Biochemist: The target is a twin-arginine translocation signal domain-containing protein from Actinomadura: MKRRRFLTASAIAGGATLMGGQSDAPEEELFSSIAGGDMMPLSRVQTSHRIDLTISALTEKDRPSLLRLARWAQDADTAVARVNATGIIAKTHTDLVERVPVILAHDREARELYVSAVLARVGDDTDALASEVCNPRDAGARWCAARMLAQRGGRRADAAMLRALRVEPVRENVRAYALLLNGDDPCT

The starting minibinder has 67 residues: MNRDQFLRVLYERYAEAYDRAAETGSPEDFAAYEEADALFDELLEVVSEASGIDPETLYDMLEEELG

Co-folded model of the target and the binder:
Amino acid sequence: MKRRRFLTASAIAGGATLMGGQSDAPEEELFSSIAGGDMMPLSRVQTSHRIDLTISALTEKDRPSLLRLARWAQDADTAVARVNATGIIAKTHTDLVERVPVILAHDREARELYVSAVLARVGDDTDALASEVCNPRDAGARWCAARMLAQRGGRRADAAMLRALRVEPVRENVRAYALLLNGDDPCT
Amino acid sequence: MNRDQFLRVLYERYAEAYDRAAETGSPEDFAAYEEADALFDELLEVVSEASGIDPETLYDMLEEELG
């Protein structure tokens, strides 16, 4: 069966669904911790039980909190606050996850912290990185693992990246993996 | 790394999105197809410049093999 290269698409009739969410006391504790500069989202270091539950519960119905995190990931004054916000977004199943690879490509300081946290948890062994590049829970960790695999090179690293490319749900990660496999650098 | 191998993966991702949109006709699947198509076209251009093979020829080769 032959596919047409171009599918002529009608105007997309999309209903936008407004996602409204009210935050409670755990949200304020989360934002206070990020503002205080604790490295909580990336290393399991020093989060309270309530903050952990808040992170794991963030969904599209928490849209105002997610948008606040997205602003902090881009504009917060310290690299620690930016990487914490980025790391929380990276663990969500929202469309904001698409921002994570873009931030890591452009924000050297946040990227270096993210890489350090992934290395501390996972190590740099090829098998460990091959598992991490398919980690369904953290889009930023997948991005970091892909770059580390590309730096190591070799047949096993390439195979792991091809497997990741096949199943990656985040568009900006697909772009990064393809650039790396082509010998390019997704960072700016 | 074999540039041919990852191009096949990119073609397969594009083709799956195309087939799904053609099958369902839903706005969500058309949006996913348009995103996959734009990304595939971008990466075809990247490979085209690296290999010296124009993007249309690369696409025709992939479709002949996998289509």

How does it sit?

Structural biologist: Every structure and outcome here is a computed prediction, not a lab result. Binder helices 1 and 2 cover a mostly helical target patch from D158 to N182, and also reach the target's R3, R4 and L7.

Biochemist: The first trial makes L10F, E12L and D19S. Binder L10 rests on target L165 and A178, E12 grazes R166, and D19 forms a salt bridge with target R3. Say whether this raises predicted binding.

Structural biologist: It doesn't; it lowers it sharply. No reliable pose emerges. Phenylalanine may crowd the leucine's site, though its effect isn't isolated.

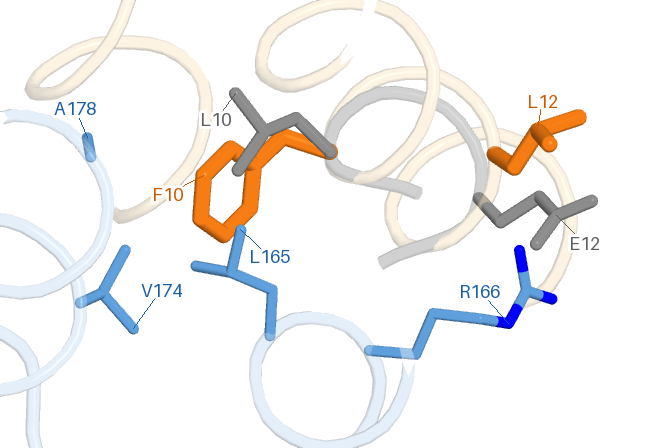
L10F and E12L near target L165, R166 and A178, with old side chains gray, new ones orange and target residues blue. Dashes in these pictures mark polar contacts in a single prediction; the text follows the consensus of the predictions, so the two can differ.

Biochemist: Next come F6G and Y33F. Binder F6 lies against target A178, L181 and N182, and Y33 against target L7. Is predicted binding poorer, as my colleague thinks?

Structural biologist: Yes, much poorer. The binder has no settled placement, plausibly because glycine removes a large hydrophobic side chain and loosens helix 1.

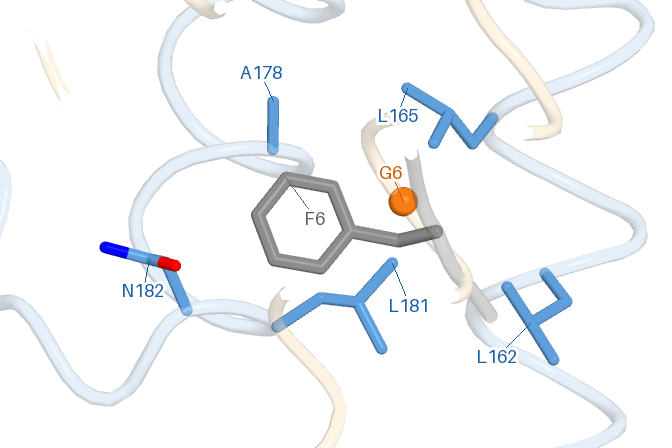
F6G beside target A178, L181 and N182.

Biochemist: Binder R3 hydrogen-bonds to target N182, while Y59 brushes target R3 and R4. How would R3D with Y59Q change engagement?

Structural biologist: It weakens modelled engagement. Neither new residue keeps a steady contact. Aspartate is shorter than arginine and cannot donate the same hydrogen bond, which may contribute.

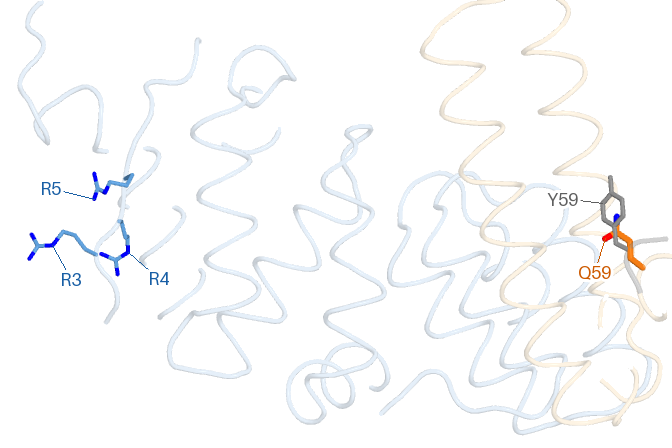
Y59Q near target R3, R4 and R5.

Biochemist: Binder R13 hydrogen-bonds to the target backbone at L165, R166 and E168 and leans on V174; D19 pairs with target R3. Say whether R13Y with D19Q raises predicted binding.

Structural biologist: No, it falls steeply, leaving the pose uncertain. Tyrosine probably cannot reproduce arginine's spread of hydrogen bonds, and glutamine lacks the charge for a salt bridge.

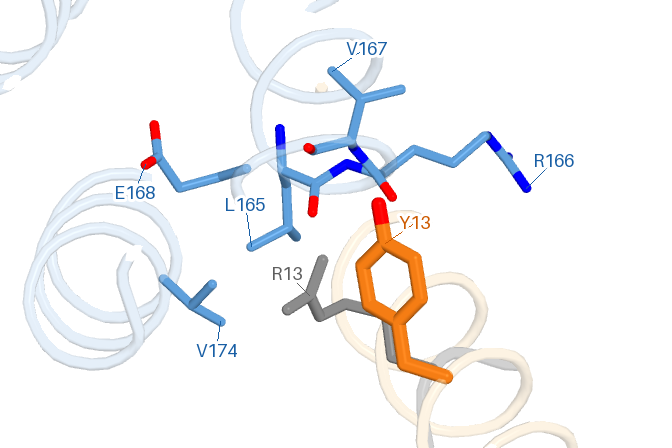
R13Y laid onto the earlier design's pose, near target L165, R166, E168 and V174.

Biochemist: Consider L44E with Y59Q. Binder L44 has no stable target contact, and Y59 skims target R3 and R4. My colleague expects weaker binding. Does the prediction agree?

Structural biologist: It does. Neither new residue holds the target, and the pose shifts: binder R3 gains packing against target N182, while L10 leaves A178. A charge at position 44 might disturb the binder's own helix packing.

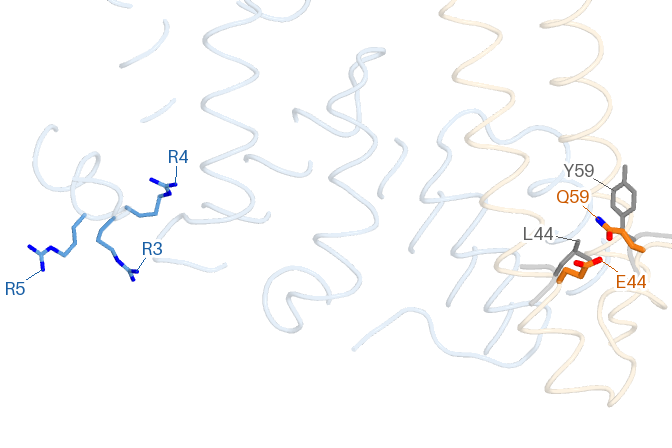
Y59Q and L44E, with target R3, R4 and R5.

Biochemist: How would E12Y, Y33L and Y59Q change engagement? Binder E12 grazes target R166, Y33 meets target L7, and Y59 brushes target R3 and R4.

Structural biologist: They greatly weaken predicted engagement. Binder Y12 and R13 now pack against R166, but L33 and Q59 lack steady contacts, and L10 again loses A178. The contacts don't single out a cause.

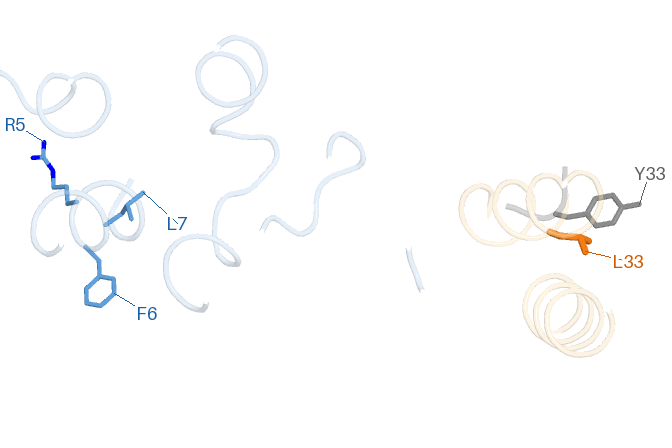
Y33L near target R5, F6 and L7.

Biochemist: Now take L10F, A21Y and F30M. Binder L10 sits on L165 and A178; F30 contacts target L7, which A21 only grazes. Say whether these raise predicted binding.

Structural biologist: They don't; it drops sharply, with no dependable pose. L10F is shared with the first trial, adding to the suspicion of crowding without proving it.

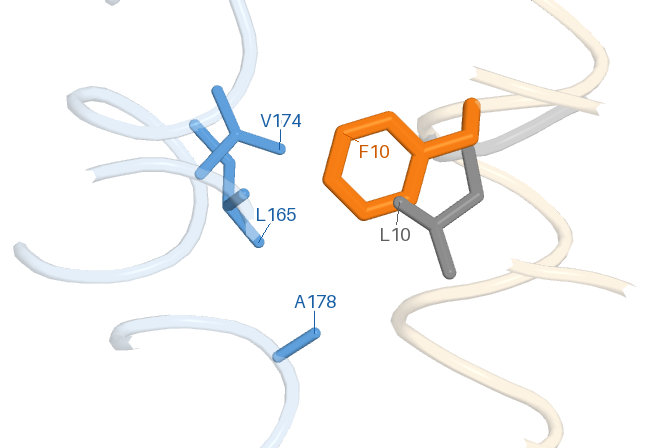
L10F beside target L165, V174 and A178.

Biochemist: Next are Y33S and A50S. Binder Y33 rests on target L7, and A50 just reaches target N182. Is predicted binding poorer, as my colleague thinks?

Structural biologist: No, it is predicted to be stronger, and this becomes the parent sequence. S33 gives up L7, while S50 hydrogen-bonds to N182. A small hydroxyl plausibly suits that amide, though either substitution could be responsible.

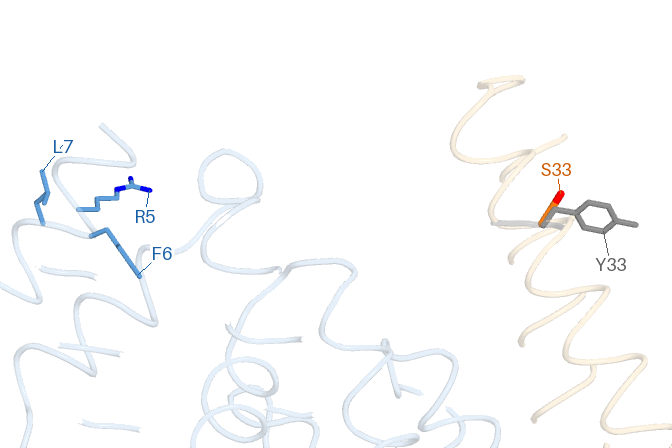
Y33S near target R5, F6 and L7.

Biochemist: How would V9A, L10F and E35R change this parent's engagement? Binder V9 lies on target L165 and R166, L10 on L165 and A178, and E35 brushes R171.

Structural biologist: Modelled engagement is far weaker, with no trustworthy pose. Shrinking one hydrophobic residue while enlarging its neighbour may spoil the fit, and R35 could repel target R171.

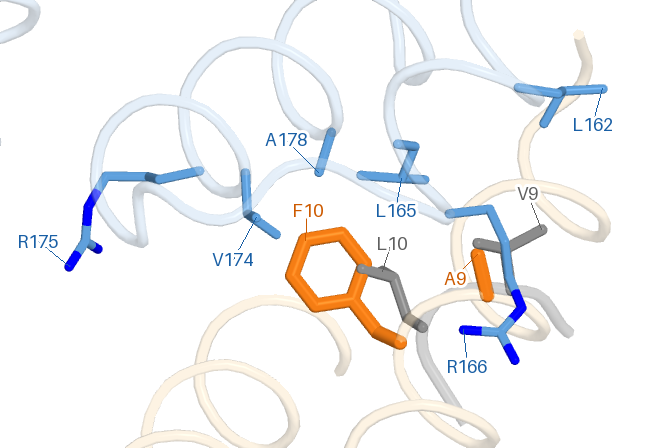
L10F and V9A laid onto the earlier design's pose, near target L165, R166 and A178.

Biochemist: Binder M1 touches target D158 and L181, L10 touches L165 and A178, and E42 forms a salt bridge with R175. Say whether M1I, L10W and E42W raise predicted binding.

Structural biologist: They lower it greatly, and the placement is unresolved. Tryptophan is probably too bulky at position 10, and at 42 it removes the charge complementing R175.

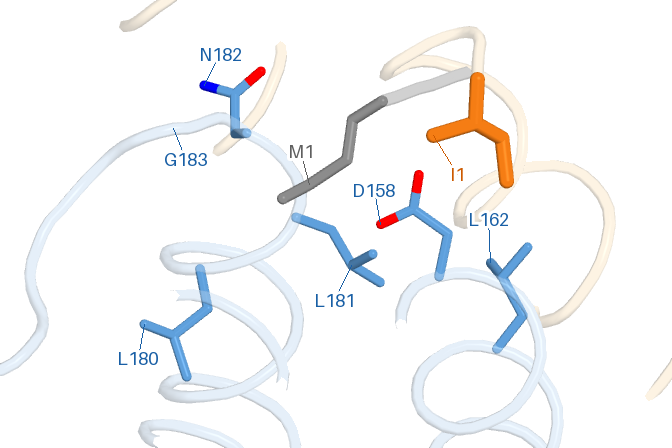
M1I near target D158, L162 and L181.

Biochemist: Take E35D, L39Q and E42A. Binder E35 grazes target R171, L39 nestles against R171, V174 and R175, and E42 pairs with R175. My colleague expects poorer binding. Is that the prediction?

Structural biologist: Yes, by a wide margin, and no clear pose remains. Making a hydrophobic contact polar while deleting the nearby salt bridge probably undermines helix 2's hold.

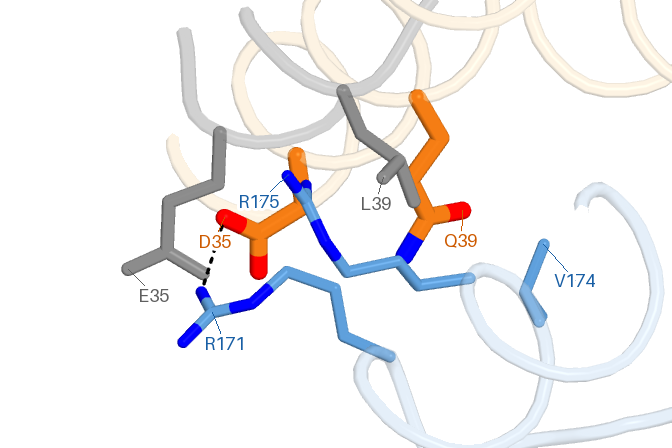
L39Q and E35D beside target R171, V174 and R175.

Biochemist: How would F6M, E42Y and V47Q change engagement? Binder F6 covers target A178, L181 and N182, E42 pairs with R175, and V47 skims N182.

Structural biologist: Predicted engagement weakens greatly. M6 contacts L165, L181 and N182, while Y42 and Q47 find no steady partner. The pose moves, with binder N2 packing against and hydrogen-bonding to target D158, and V46 leaving L179. The new contacts apparently cannot replace those lost.

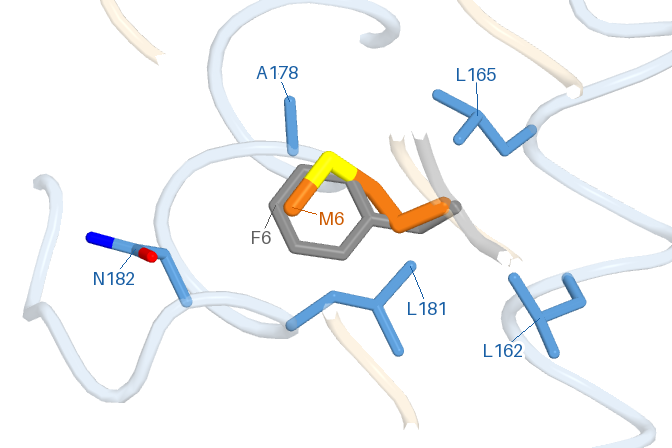
F6M among target L165, A178, L181 and N182.

Biochemist: Binder V9 contacts target L165 and R166, R13 holds the nearby backbone and V174, and L43 meets A178. Say whether V9G, R13A and L43V raise predicted binding.

Structural biologist: No, it is far lower, without a credible pose. Each side chain shrinks, likely sacrificing both packing and R13's hydrogen bonds.

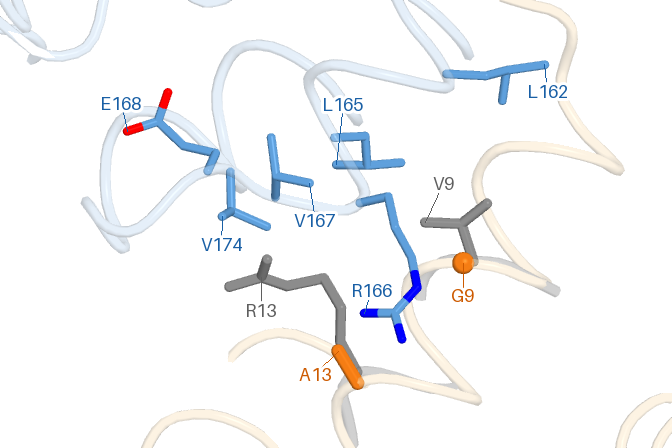
R13A and V9G laid onto the earlier design's pose, near target L165, R166 and E168.

Biochemist: Consider E12G, A21K and E35M. Binder E12 grazes target R166, A21 has no steady contact, and E35 brushes R171. Is predicted binding poorer, as my colleague thinks?

Structural biologist: No, modelled binding is stronger, and this becomes the parent sequence. M35 packs against R171 and makes a backbone hydrogen bond with it, while G12 and K21 have no stable target contacts. Methionine may suit arginine's aliphatic stem, but its contribution isn't isolated.

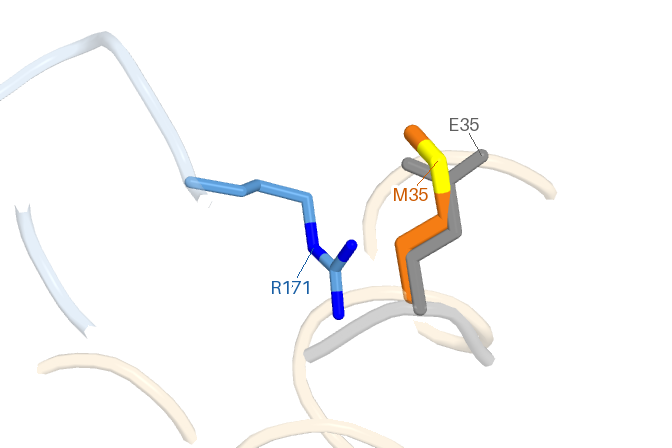
E35M beside target R171.

Biochemist: How would F6G, A17L and S50A change engagement? Binder F6 lies against target A178, L181 and N182, A17 has no steady contact, and S50 hydrogen-bonds to N182.

Structural biologist: Predicted engagement falls sharply, and the pose is indeterminate, as with the earlier F6G variant. Losing both ring and hydroxyl probably strips away the support around N182.

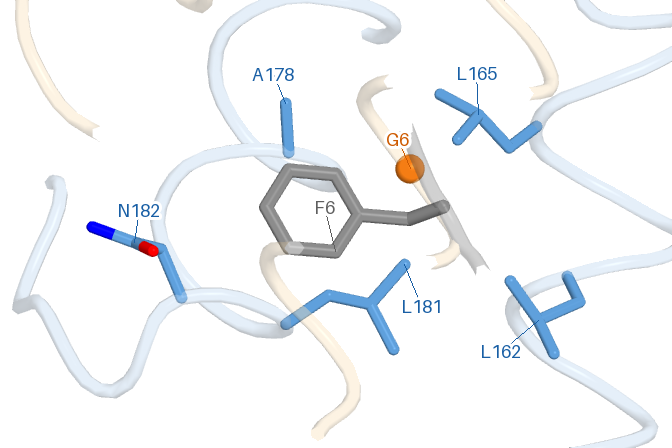
F6G laid onto the earlier design's pose, near target A178, L181 and N182.

Biochemist: Which design is best overall?

Structural biologist: The one carrying E12G, A21K, Y33S, E35M and A50S: MNRDQFLRVLYGRYAEAYDRKAETGSPEDFAASEMADALFDELLEVVSESSGIDPETLYDMLEEELG

Its interface is confidently modelled, and its predicted binding is far better than the starting design's.

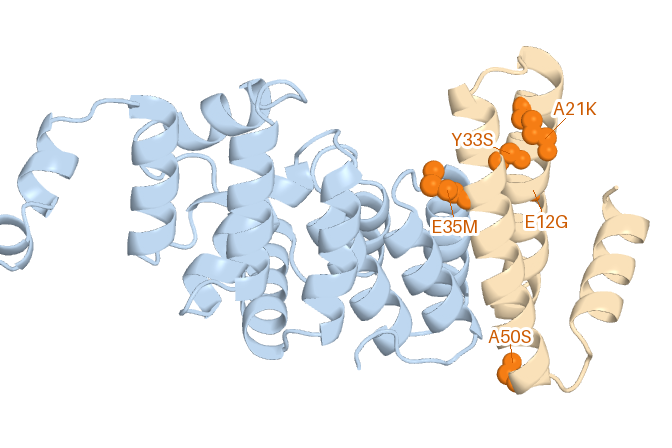
The final complex, with the target pale blue, the binder pale orange and side chains that differ from the start as orange spheres.

Biochemist: What does this target want from a binder?

Structural biologist: The predictions favor hydrophobic packing edged by polar contacts. On binder helix 1, that means aromatic F6 against target A178, L181 and N182, aliphatic V9 and L10 around L165, Q5 against L162, and R13 donating hydrogen bonds to the target backbone. On helix 2, they favor nonpolar M35, L39, L43 and V46 along target R171 to L179, acidic E42 opposite R175, and small, polar S50 beside N182. Contacts with target R3, R4 and L7 appear dispensable.

Because substitutions come in groups, the cautions are inferences: avoid glycine at binder position 6, aromatic bulk at 10, shrinking V9, replacing R13 or E42, and making L39 polar. Every variant with Y59Q also fares worse in the predictions, although Y59's faint contacts don't explain why.